Refining a minibinder against a PIN domain nuclease

A glycine, the one residue with no side chain, sat in the midst of our site, leaving a low spot on a helix otherwise studded with isoleucines, leucines and arginines. That helix belonged to our target, a PIN domain nuclease from the TACK group of archaea, and facing it was a helical minibinder of 76 residues.

The target: MLKVYLDSSAIVKRYVFEPGSSAVDQVFDRCWIGELSIVTSIWNIGEVLGVFDVRRRRGWLSDDEFRRVLRNFIGEFIRLLRLRVLEIFPIITSILVESWPLILKEHIYEADALQIQTCVYSGSNVLLSADKELINIALRAGIKAVNIEDEDRVKKLLRGDDLSDFQ

The starting binder: SRAQRLLRDAKRAVRDADEDDEDDRRRIERLADEVQEELQRNPDAFSAEDMLIIFLMNLVPIFDPGMFAALKRLAQ

Predicted starting complex, target first:
């Protein structure tokens, strides 16, 4: 069964309509019917909350919209965790330490290195993100990765074709 | 375990609560505080699902009816 790692940039698109929302909705649709599993780091829960908070403060989400997206995000994650089709990985010392070489190699902040290392640690088959730099870093590290805003490539991935096209 | 008993009691308080009843809201707040203290002392006793539920319970003071209804559905 396909195991898909999502970072916060991908997760946000499920709850706020923007480019990539249609593709991420298809990922969640497959997850709900048990055709794939979703993985993320607990770090990304806070990142998504921060995105909703900033958008509220900038007036891009009304107070009512903010409460709705918060309710939908947390509620959906709880339900998918209960179905065992979503996993949230803890931040443990070995993940952090093993991410340190990547920080120096790719000249990135620990948060991005944590995404890569959690993807590896979880055994995820592919990383989905809207962050082009993160995608490129993942590819250089030998991790299959797809930009969530590339709907055609996401559809190809979900058809279950050979993952070698995403190297 | 103490962690799971406290969480179960808090969930029951949510399921049984009338959101407009001040005594019910105070009971939820007290139980959520106890669960939060236990989370700080013994985080390994709680799953990611538990932590998300605890997070929502700590937001009850600012809930509107829609958020309260969602929490009641999730408090199983």
């Amino acid at each position: 069964m396909l195991k898909v790692y999502l970072d916060s940039s991908a997760i946000v698109k499920r709850y706020v309509f923007e480019p990539g929302s249609s593709a991420v909705d298809q990922v969640f649709d497959r997850c709900w019917i048990g055709e794939l599993s979703i993985v993320t780091s607990i770090w990304n829960i806070g990142e998504v909350l921060g995105v909703f908070d900033v958008r509220r403060r900038r007036g891009w989400l009304s107070d009512d919209e903010f409460r709705r997206v918060l309710r939908n995000f947390i509620g959906e994650f709880i339900r998918l965790l209960r179905l065992r089709v979503l996993e949230i990985f803890p931040i443990i010392t070995s993940i952090l330490v093993e991410s340190w070489p990547l920080i120096l190699k790719e000249h990135i902040y620990e948060a991005d290195a944590l995404q890569i290392q959690t993807c590896v640690y979880s055994g995820s088959n592919v990383l989905l993100s809207a962050d082009k730099e993160l995608i490129n870093i993942a590819l250089r590290a030998g991790i299959k990765a797809v930009n969530i805003e590339d709907e055609d490539r996401v559809k190809k991935l979900l058809r279950g074709d050979d993952l070698s096209d995403f190297q | 375990s103490r962690a799971q008993r406290l969480l179960r009691d808090a969930k029951r308080a949510v399921r049984d609560a009338d959101e407009d009843d001040e005594d019910d809201r105070r009971r939820i707040e007290r139980l959520a505080d106890e669960v939060q203290e236990e989370l700080q002392r013994n985080p390994d006793a709680f799953s990611a699902e538990d932590m998300l539920i605890i997070f929502l319970m700590n937001l009850v003071p600012i809930f509107d009816p829609g958020m309260f209804a969602a929490l009641k559905r999730l408090a199983q």

Nothing was measured in a lab, so every structure and every outcome you will meet here was computed.

At the outset, the binder's third helix laid Leu52, Ile53, Phe55 and Leu56 across a hydrophobic patch made of the target's Leu49, Leu70, Ile74 and Ile78. At one edge, binder Ala48 met target Ile88, and binder Glu49 formed a salt bridge with target Arg82. From the fourth helix, Met67 and Ala70 rested against the target's Arg67 and Arg71, while Leu74 covered our glycine, target Gly75. Each round made one or two swaps in the best design so far, the incumbent, and was judged against it.

Round 1. As far as binding the target went, Glu49→Leu + Leu52→Phe was predicted to be detrimental. Glu49 had lain along target Ile78, Leu81 and Arg82, pairing its charge with the arginine; leucine could make no such bridge and found no lasting partner. In the same helix, Phe52 left target Ile74 and Ile78 for target Leu49, and the binder docked differently. Either swap could have been responsible, and both were dropped.

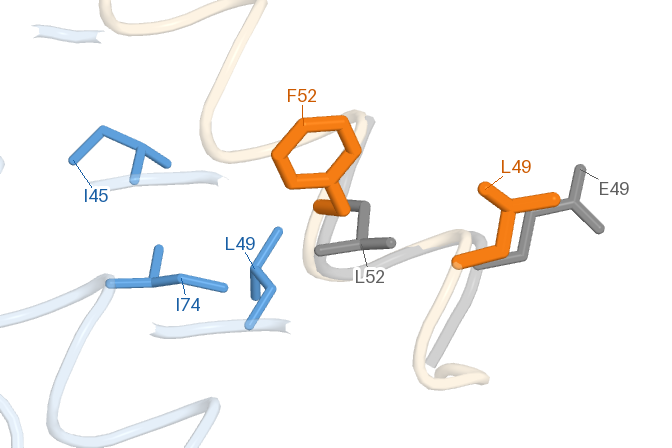
Leu52→Phe and Glu49→Leu near target Ile45, Leu49 and Ile74, with the old binder laid onto the new pose, old side chains in gray, new ones in orange and target residues in blue. Each close-up shows one of several predicted models, with close polar atoms joined by dashes; the description keeps to bonds found in a majority of the models.

Round 2. With Asp64→Leu, the binder's modelled hold on the target loosened. This loop aspartate had sat close to the target's own Asp64, so you might have expected removing the charge to help. But the leucine turned up against target Ile42 and Pro90, with the binder in another orientation. Perhaps a greasy side chain here favored new contacts at the expense of the original fit. The aspartate stayed.

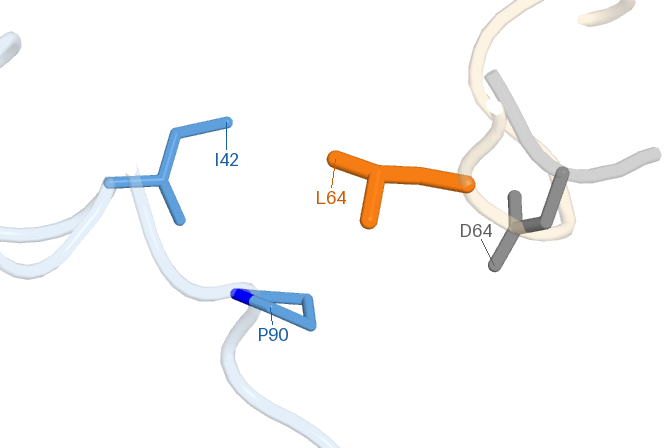
Asp64→Leu with target Ile42 and Pro90, the old binder superimposed on the new pose.

Round 3. Swapping in Leu56→Gly + Leu74→Arg left us with a weaker binder in the prediction. Leu56, in the third helix, had touched target Ile74. Leu74, in the fourth, had covered target Gly75 and Ile78 and shared a backbone hydrogen bond with target Arg82. Neither replacement kept a dependable contact, and the binder sat differently. Glycine offers no side chain to bury, and arginine brings positive charge to an already positive surface, so both were plausible culprits.

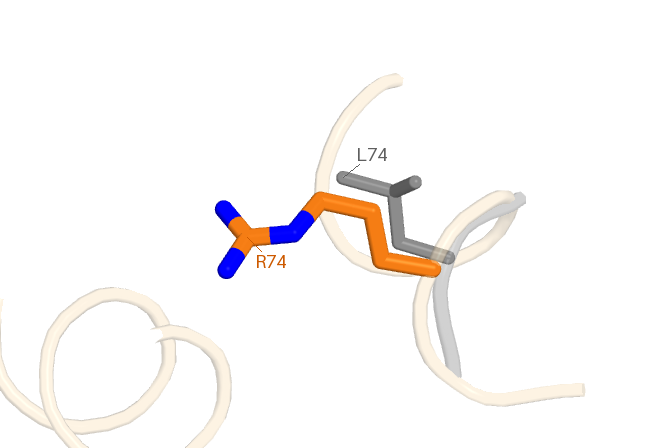
Leu74→Arg, with the old binder laid onto the new pose and no target residue near enough to draw.

Round 4. For computed binding, Leu52→Asn + Ile53→Trp was severely detrimental. These third-helix neighbors had both leaned on target Ile78, with Leu52 also reaching target Ile74. Afterwards the binder lay in a different position, Asn52 only grazing target Leu49 and Ile74, and Trp53 holding on to nothing. A polar amide and a large ring probably made poor substitutes on this aliphatic surface, though the round could not separate them.

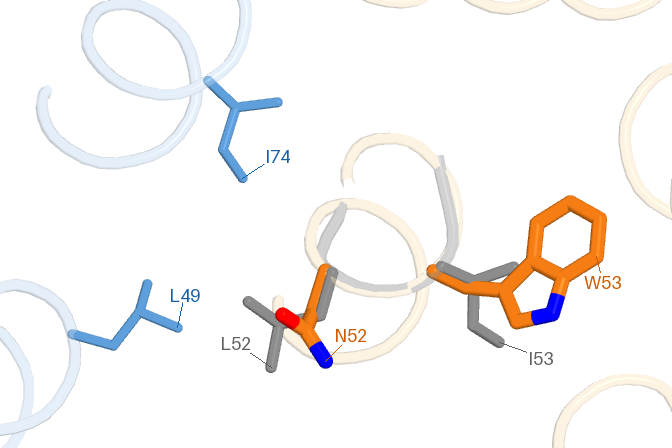
Leu52→Asn and Ile53→Trp with target Leu49 and Ile74, the old binder overlaid on the new pose.

Round 5. With Leu56→Met + Leu74→Phe, the predicted grip slackened. Met56 still met target Ile74. Phe74 kept the leucine's contacts with target Gly75, Ile78 and Arg82, and added target Ile74. The binder shifted, and its Asp64 even moved clear of the target's Asp64. The contacts did not explain the loss, and the starting design remained the incumbent.

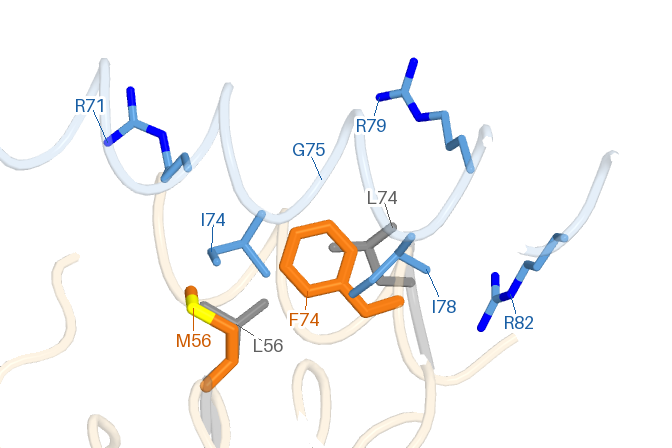
Leu74→Phe and Leu56→Met among target Arg71, Ile74, Gly75, Ile78, Arg79 and Arg82.

Round 6. Put in Ile53→Glu + Gln76→Trp, and the binder was expected to end up weaker. Ile53 had rested on target Ile78, whereas the glutamate had no regular partner. At the binder's tail, Gln76 had just brushed target Arg82, and tryptophan did not maintain even that. The docking changed too. Putting a charge where a hydrophobic contact had been was a likely cause, but it was not tested alone.

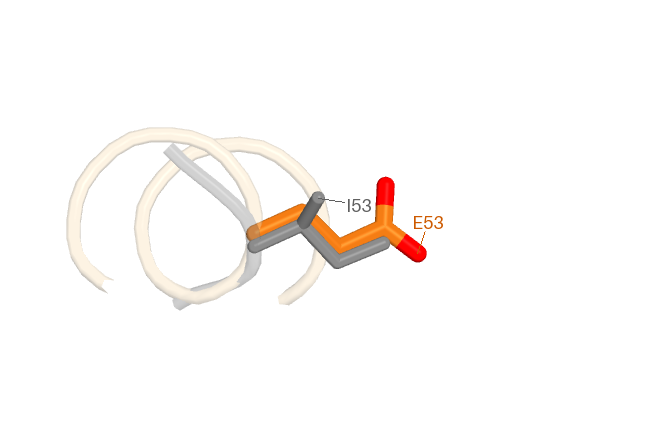
Ile53→Glu, with the old binder laid onto the new pose and no target residue within drawing range.

Round 7. In terms of predicted binding, Ala70→Glu was beneficial. The alanine, in the fourth helix, had simply touched target Arg71. Glutamate preserved that contact and reached out to form a salt bridge with target Arg79, which binder Leu74 now also lay against. Here an acid faced arginines, and the gain most likely came from that match of charges. This design became the incumbent.

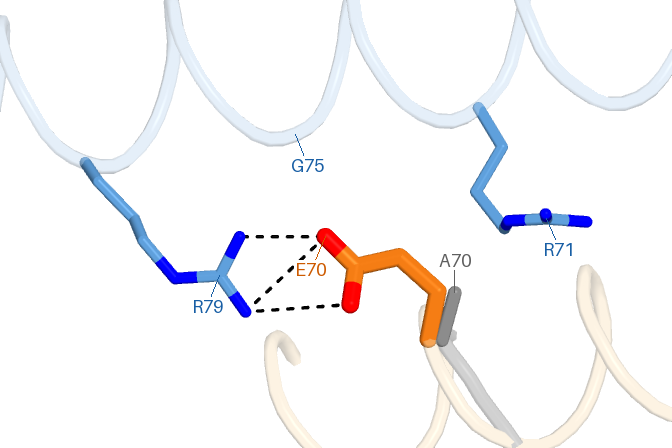
Ala70→Glu beside target Arg71, Gly75 and Arg79.

Round 8. With Ile53→Leu + Gly66→Ser, the computed hold tightened. Leu53 sat against target Ile78 much as the isoleucine had. In the fourth helix, Gly66 had hardly reached target Arg71, but serine made a hydrogen bond to it, while binder Met67 slipped off that arginine. The new bond was an attractive explanation, yet the swaps came together and neither could claim the credit. Both joined Glu70 in the incumbent.

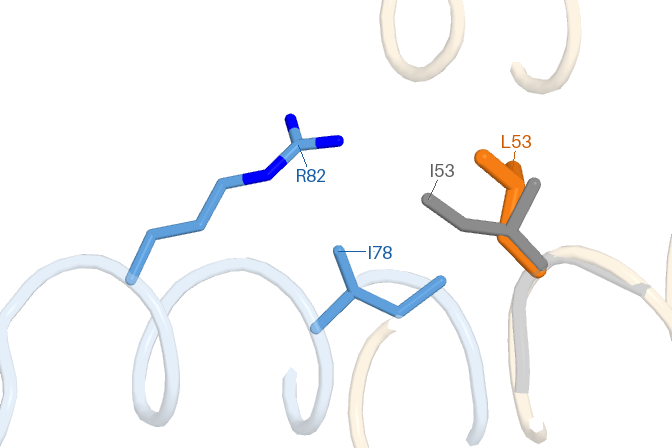
Ile53→Leu next to target Ile78 and Arg82.

Round 9. Swapping in Leu53→Phe + Leu74→Gln gave a much weaker binder in the model. Phe53 only skimmed target Ile78, where the leucine had been seated. Gln74 retained the contacts with target Ile78 and Arg82 and hydrogen-bonded to the backbone of target Gly75, but no longer lay against target Arg79. Elsewhere, binder Phe63 picked up target Phe66 and Leu70, and binder Met67 regained target Arg71. Those additions apparently could not make up for poorer hydrophobic cover around Ile78, and the incumbent stood.

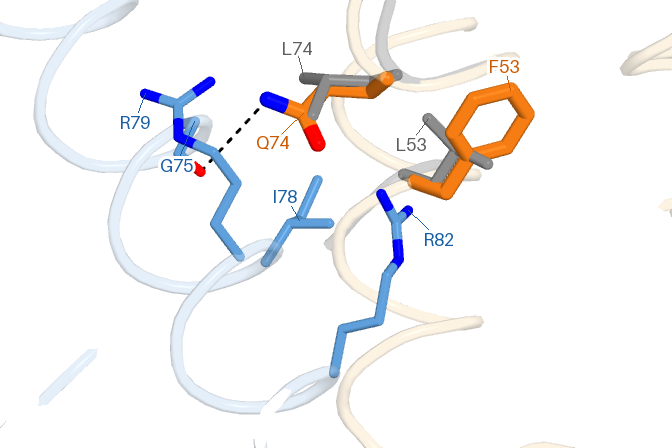
Leu74→Gln and Leu53→Phe with target Gly75, Ile78, Arg79 and Arg82.

Round 10. As for binding, Phe55→Leu + Asp64→Tyr was computed to be detrimental. Phe55, in the third helix, had pressed against target Leu49 and Ile74, which the leucine only brushed. Asp64 had been touching target Arg67, near the target's Asp64, and tyrosine spread over target Phe66, Arg67 and Leu70. Meanwhile, binder Ser66 lost its hydrogen bond, binder Leu52 left target Ile74, and binder Met67 traded target Arg67 for Leu70 and Arg71. As in round 2, new contacts at position 64 may have come at a cost to others. Neither swap was kept.

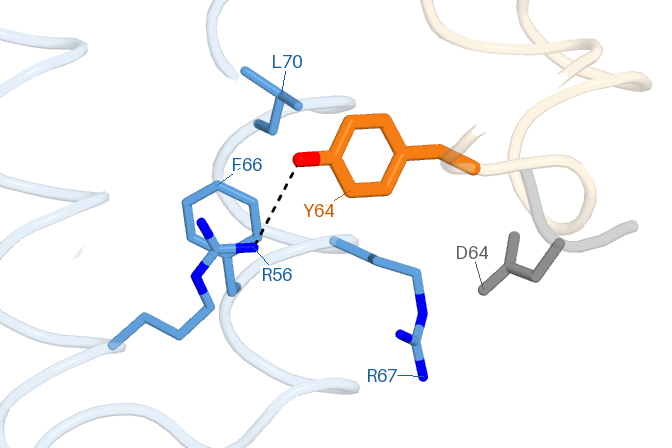
Asp64→Tyr with target Arg56, Phe66, Arg67 and Leu70, the old binder laid onto the new pose.

Round 11. With Leu56→Ile, the modelled hold loosened. Both side chains met target Ile74, so the contacts offered no explanation. Isoleucine has the same atoms as leucine but branches closer to the backbone, which may have suited this helical position less well. Leucine stayed.

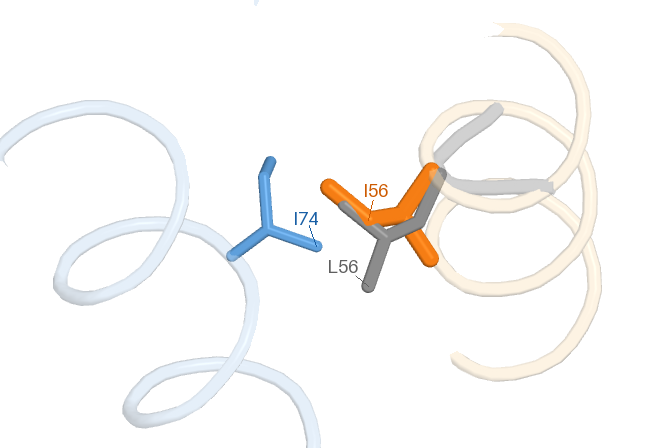
Leu56→Ile against target Ile74.

Round 12. Swap in Leu52→Phe, this time alone, and the predicted result was a far weaker binder. In the incumbent, Leu52 nestled among target Ile74, Phe77 and Ile78. Phenylalanine gave up all of them for target Leu49, and the binder settled elsewhere, just as in round 1. The inference was that this spot called for leucine's particular shape, and being hydrophobic was not enough.

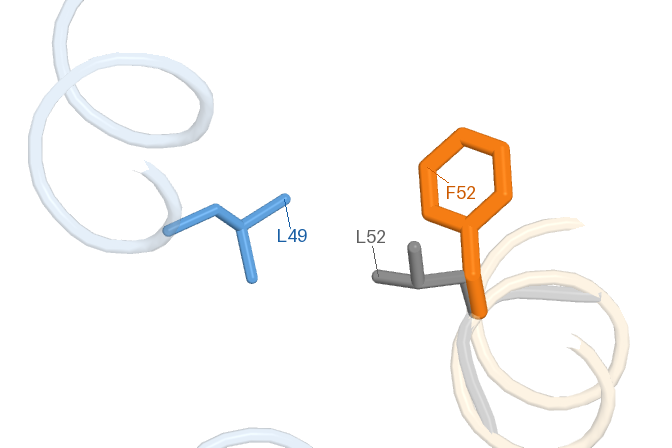
Leu52→Phe with target Leu49, the old binder superimposed on the new pose.

Round 13. Where predicted binding was concerned, Leu59→Tyr + Ile62→Lys was strongly detrimental. Late in the third helix, Tyr59 made fuller contact with target Leu70 than the leucine had. However, Lys62 lost the backbone hydrogen bond that Ile62 had shared with target Arg67. Binder Met67 also moved from that arginine to target Arg71, and binder Phe55 came off target Leu49. The lysine may have been repelled by Arg67, or the tyrosine may have crowded its neighbors. Both were discarded.

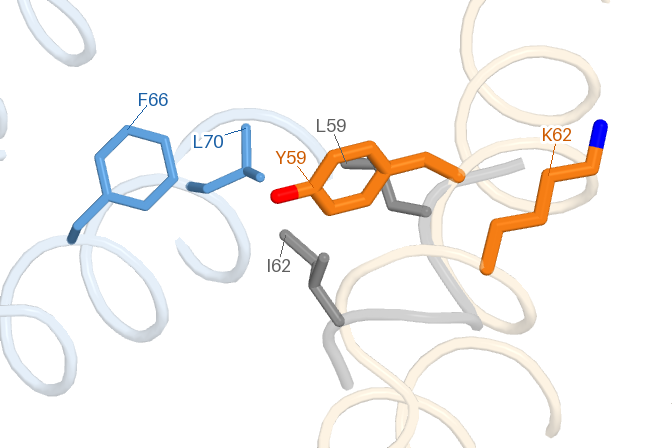
Leu59→Tyr and Ile62→Lys near target Phe66 and Leu70.

Round 14. With Glu49→Arg + Phe55→Thr, the computed hold loosened drastically. No trustworthy placement of the binder emerged, so there were no new contacts to read. We could say only what had been removed: an acid paired with target Arg82, now replaced by a like charge, and a ring covering target Leu49 and Ile74, now a small polar side chain. Either could have undone the fit.

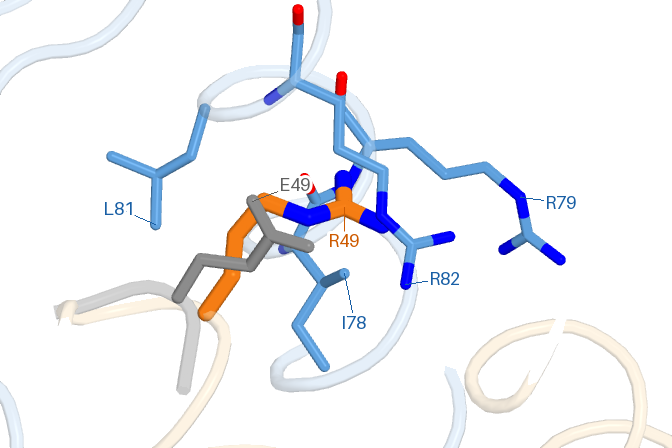
Glu49→Arg with target Ile78, Arg79, Leu81 and Arg82, the variant laid onto the earlier design's pose.

Round 15. Bringing in Leu52→Met + Leu56→Val left the binder much weaker, by prediction. Met52 held target Ile74 but exchanged target Phe77 and Ile78 for Leu49, while the shorter Val56 lost its footing on target Ile74. Once more the binder docked differently. Both swaps were chemically mild, which suggested that this part of the site was particular about shape. The incumbent was retained.

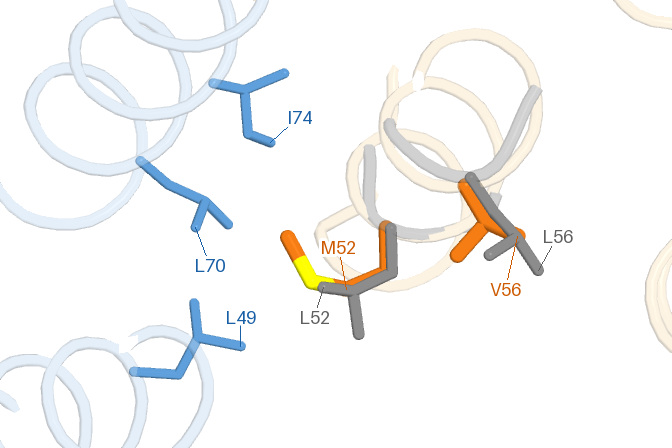
Leu52→Met and Leu56→Val with target Leu49, Leu70 and Ile74, the old binder overlaid on the new pose.

Round 16. As far as modelled binding went, Phe55→Leu + Phe63→Met was beneficial. Leu55 kept the ring's contacts with target Leu49 and Ile74, which it had only brushed in round 10. Loop position 63 had no consistent target partner before or after. Binder Met67 gained target Leu70 and Arg71, while binder Leu52 let go of target Ile74. Trimming the rings may have let the helices settle, but neither swap was tested alone. Both were carried forward.

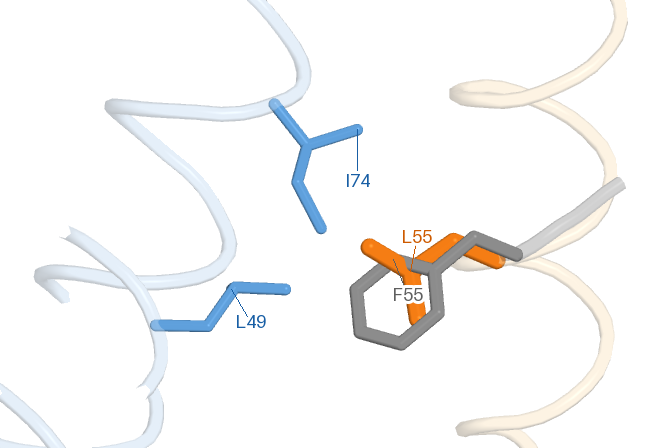
Phe55→Leu against target Leu49 and Ile74.

That incumbent was the best design overall, carrying Ile53→Leu + Phe55→Leu + Phe63→Met + Gly66→Ser + Ala70→Glu. It was predicted to bind far better than the start, with a confidently modelled interface.

The final binder: SRAQRLLRDAKRAVRDADEDDEDDRRRIERLADEVQEELQRNPDAFSAEDMLLILLMNLVPIMDPSMFAELKRLAQ

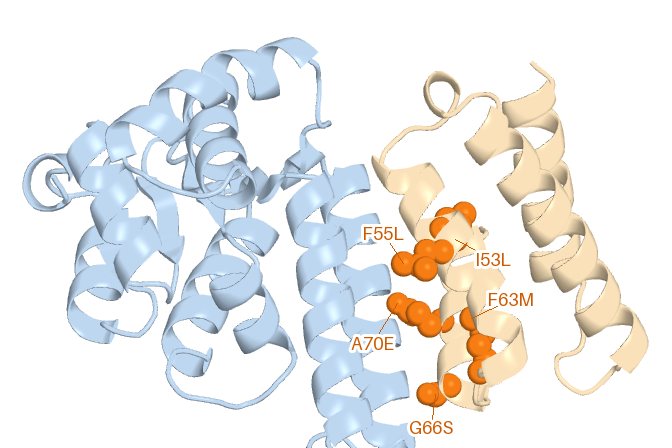
The whole final complex, with the target in pale blue, the binder in pale orange and the side chains that differ from the start as orange spheres.

So what did this target want? The predictions favored a core of leucines on its hydrophobic patch: binder Leu52 against target Phe77 and Ile78, Leu53 against Ile78, Leu55 against Leu49 and Ile74, Leu56 against Ile74, and Leu74 against Ile78 and Arg79. Binder Ala48 and Met67 extended that cover to target Ile88 and Leu70. Around the core, they favored acidic or hydrogen-bonding partners for the target's arginines: Glu49 for Arg82, Glu70 for Arg79, Ser66 for Arg71, and a backbone hydrogen bond between Ile62 and Arg67.

The clearest things to avoid, each tested alone, were phenylalanine at binder position 52, isoleucine at 56 and leucine in place of Asp64. Less certainly, because the swaps came in pairs, the predictions went against polar or charged side chains in the core, rings at 53 or 74, and positive charges facing the arginines. What they favored was a close aliphatic fit, bordered by acids and hydrogen bonds.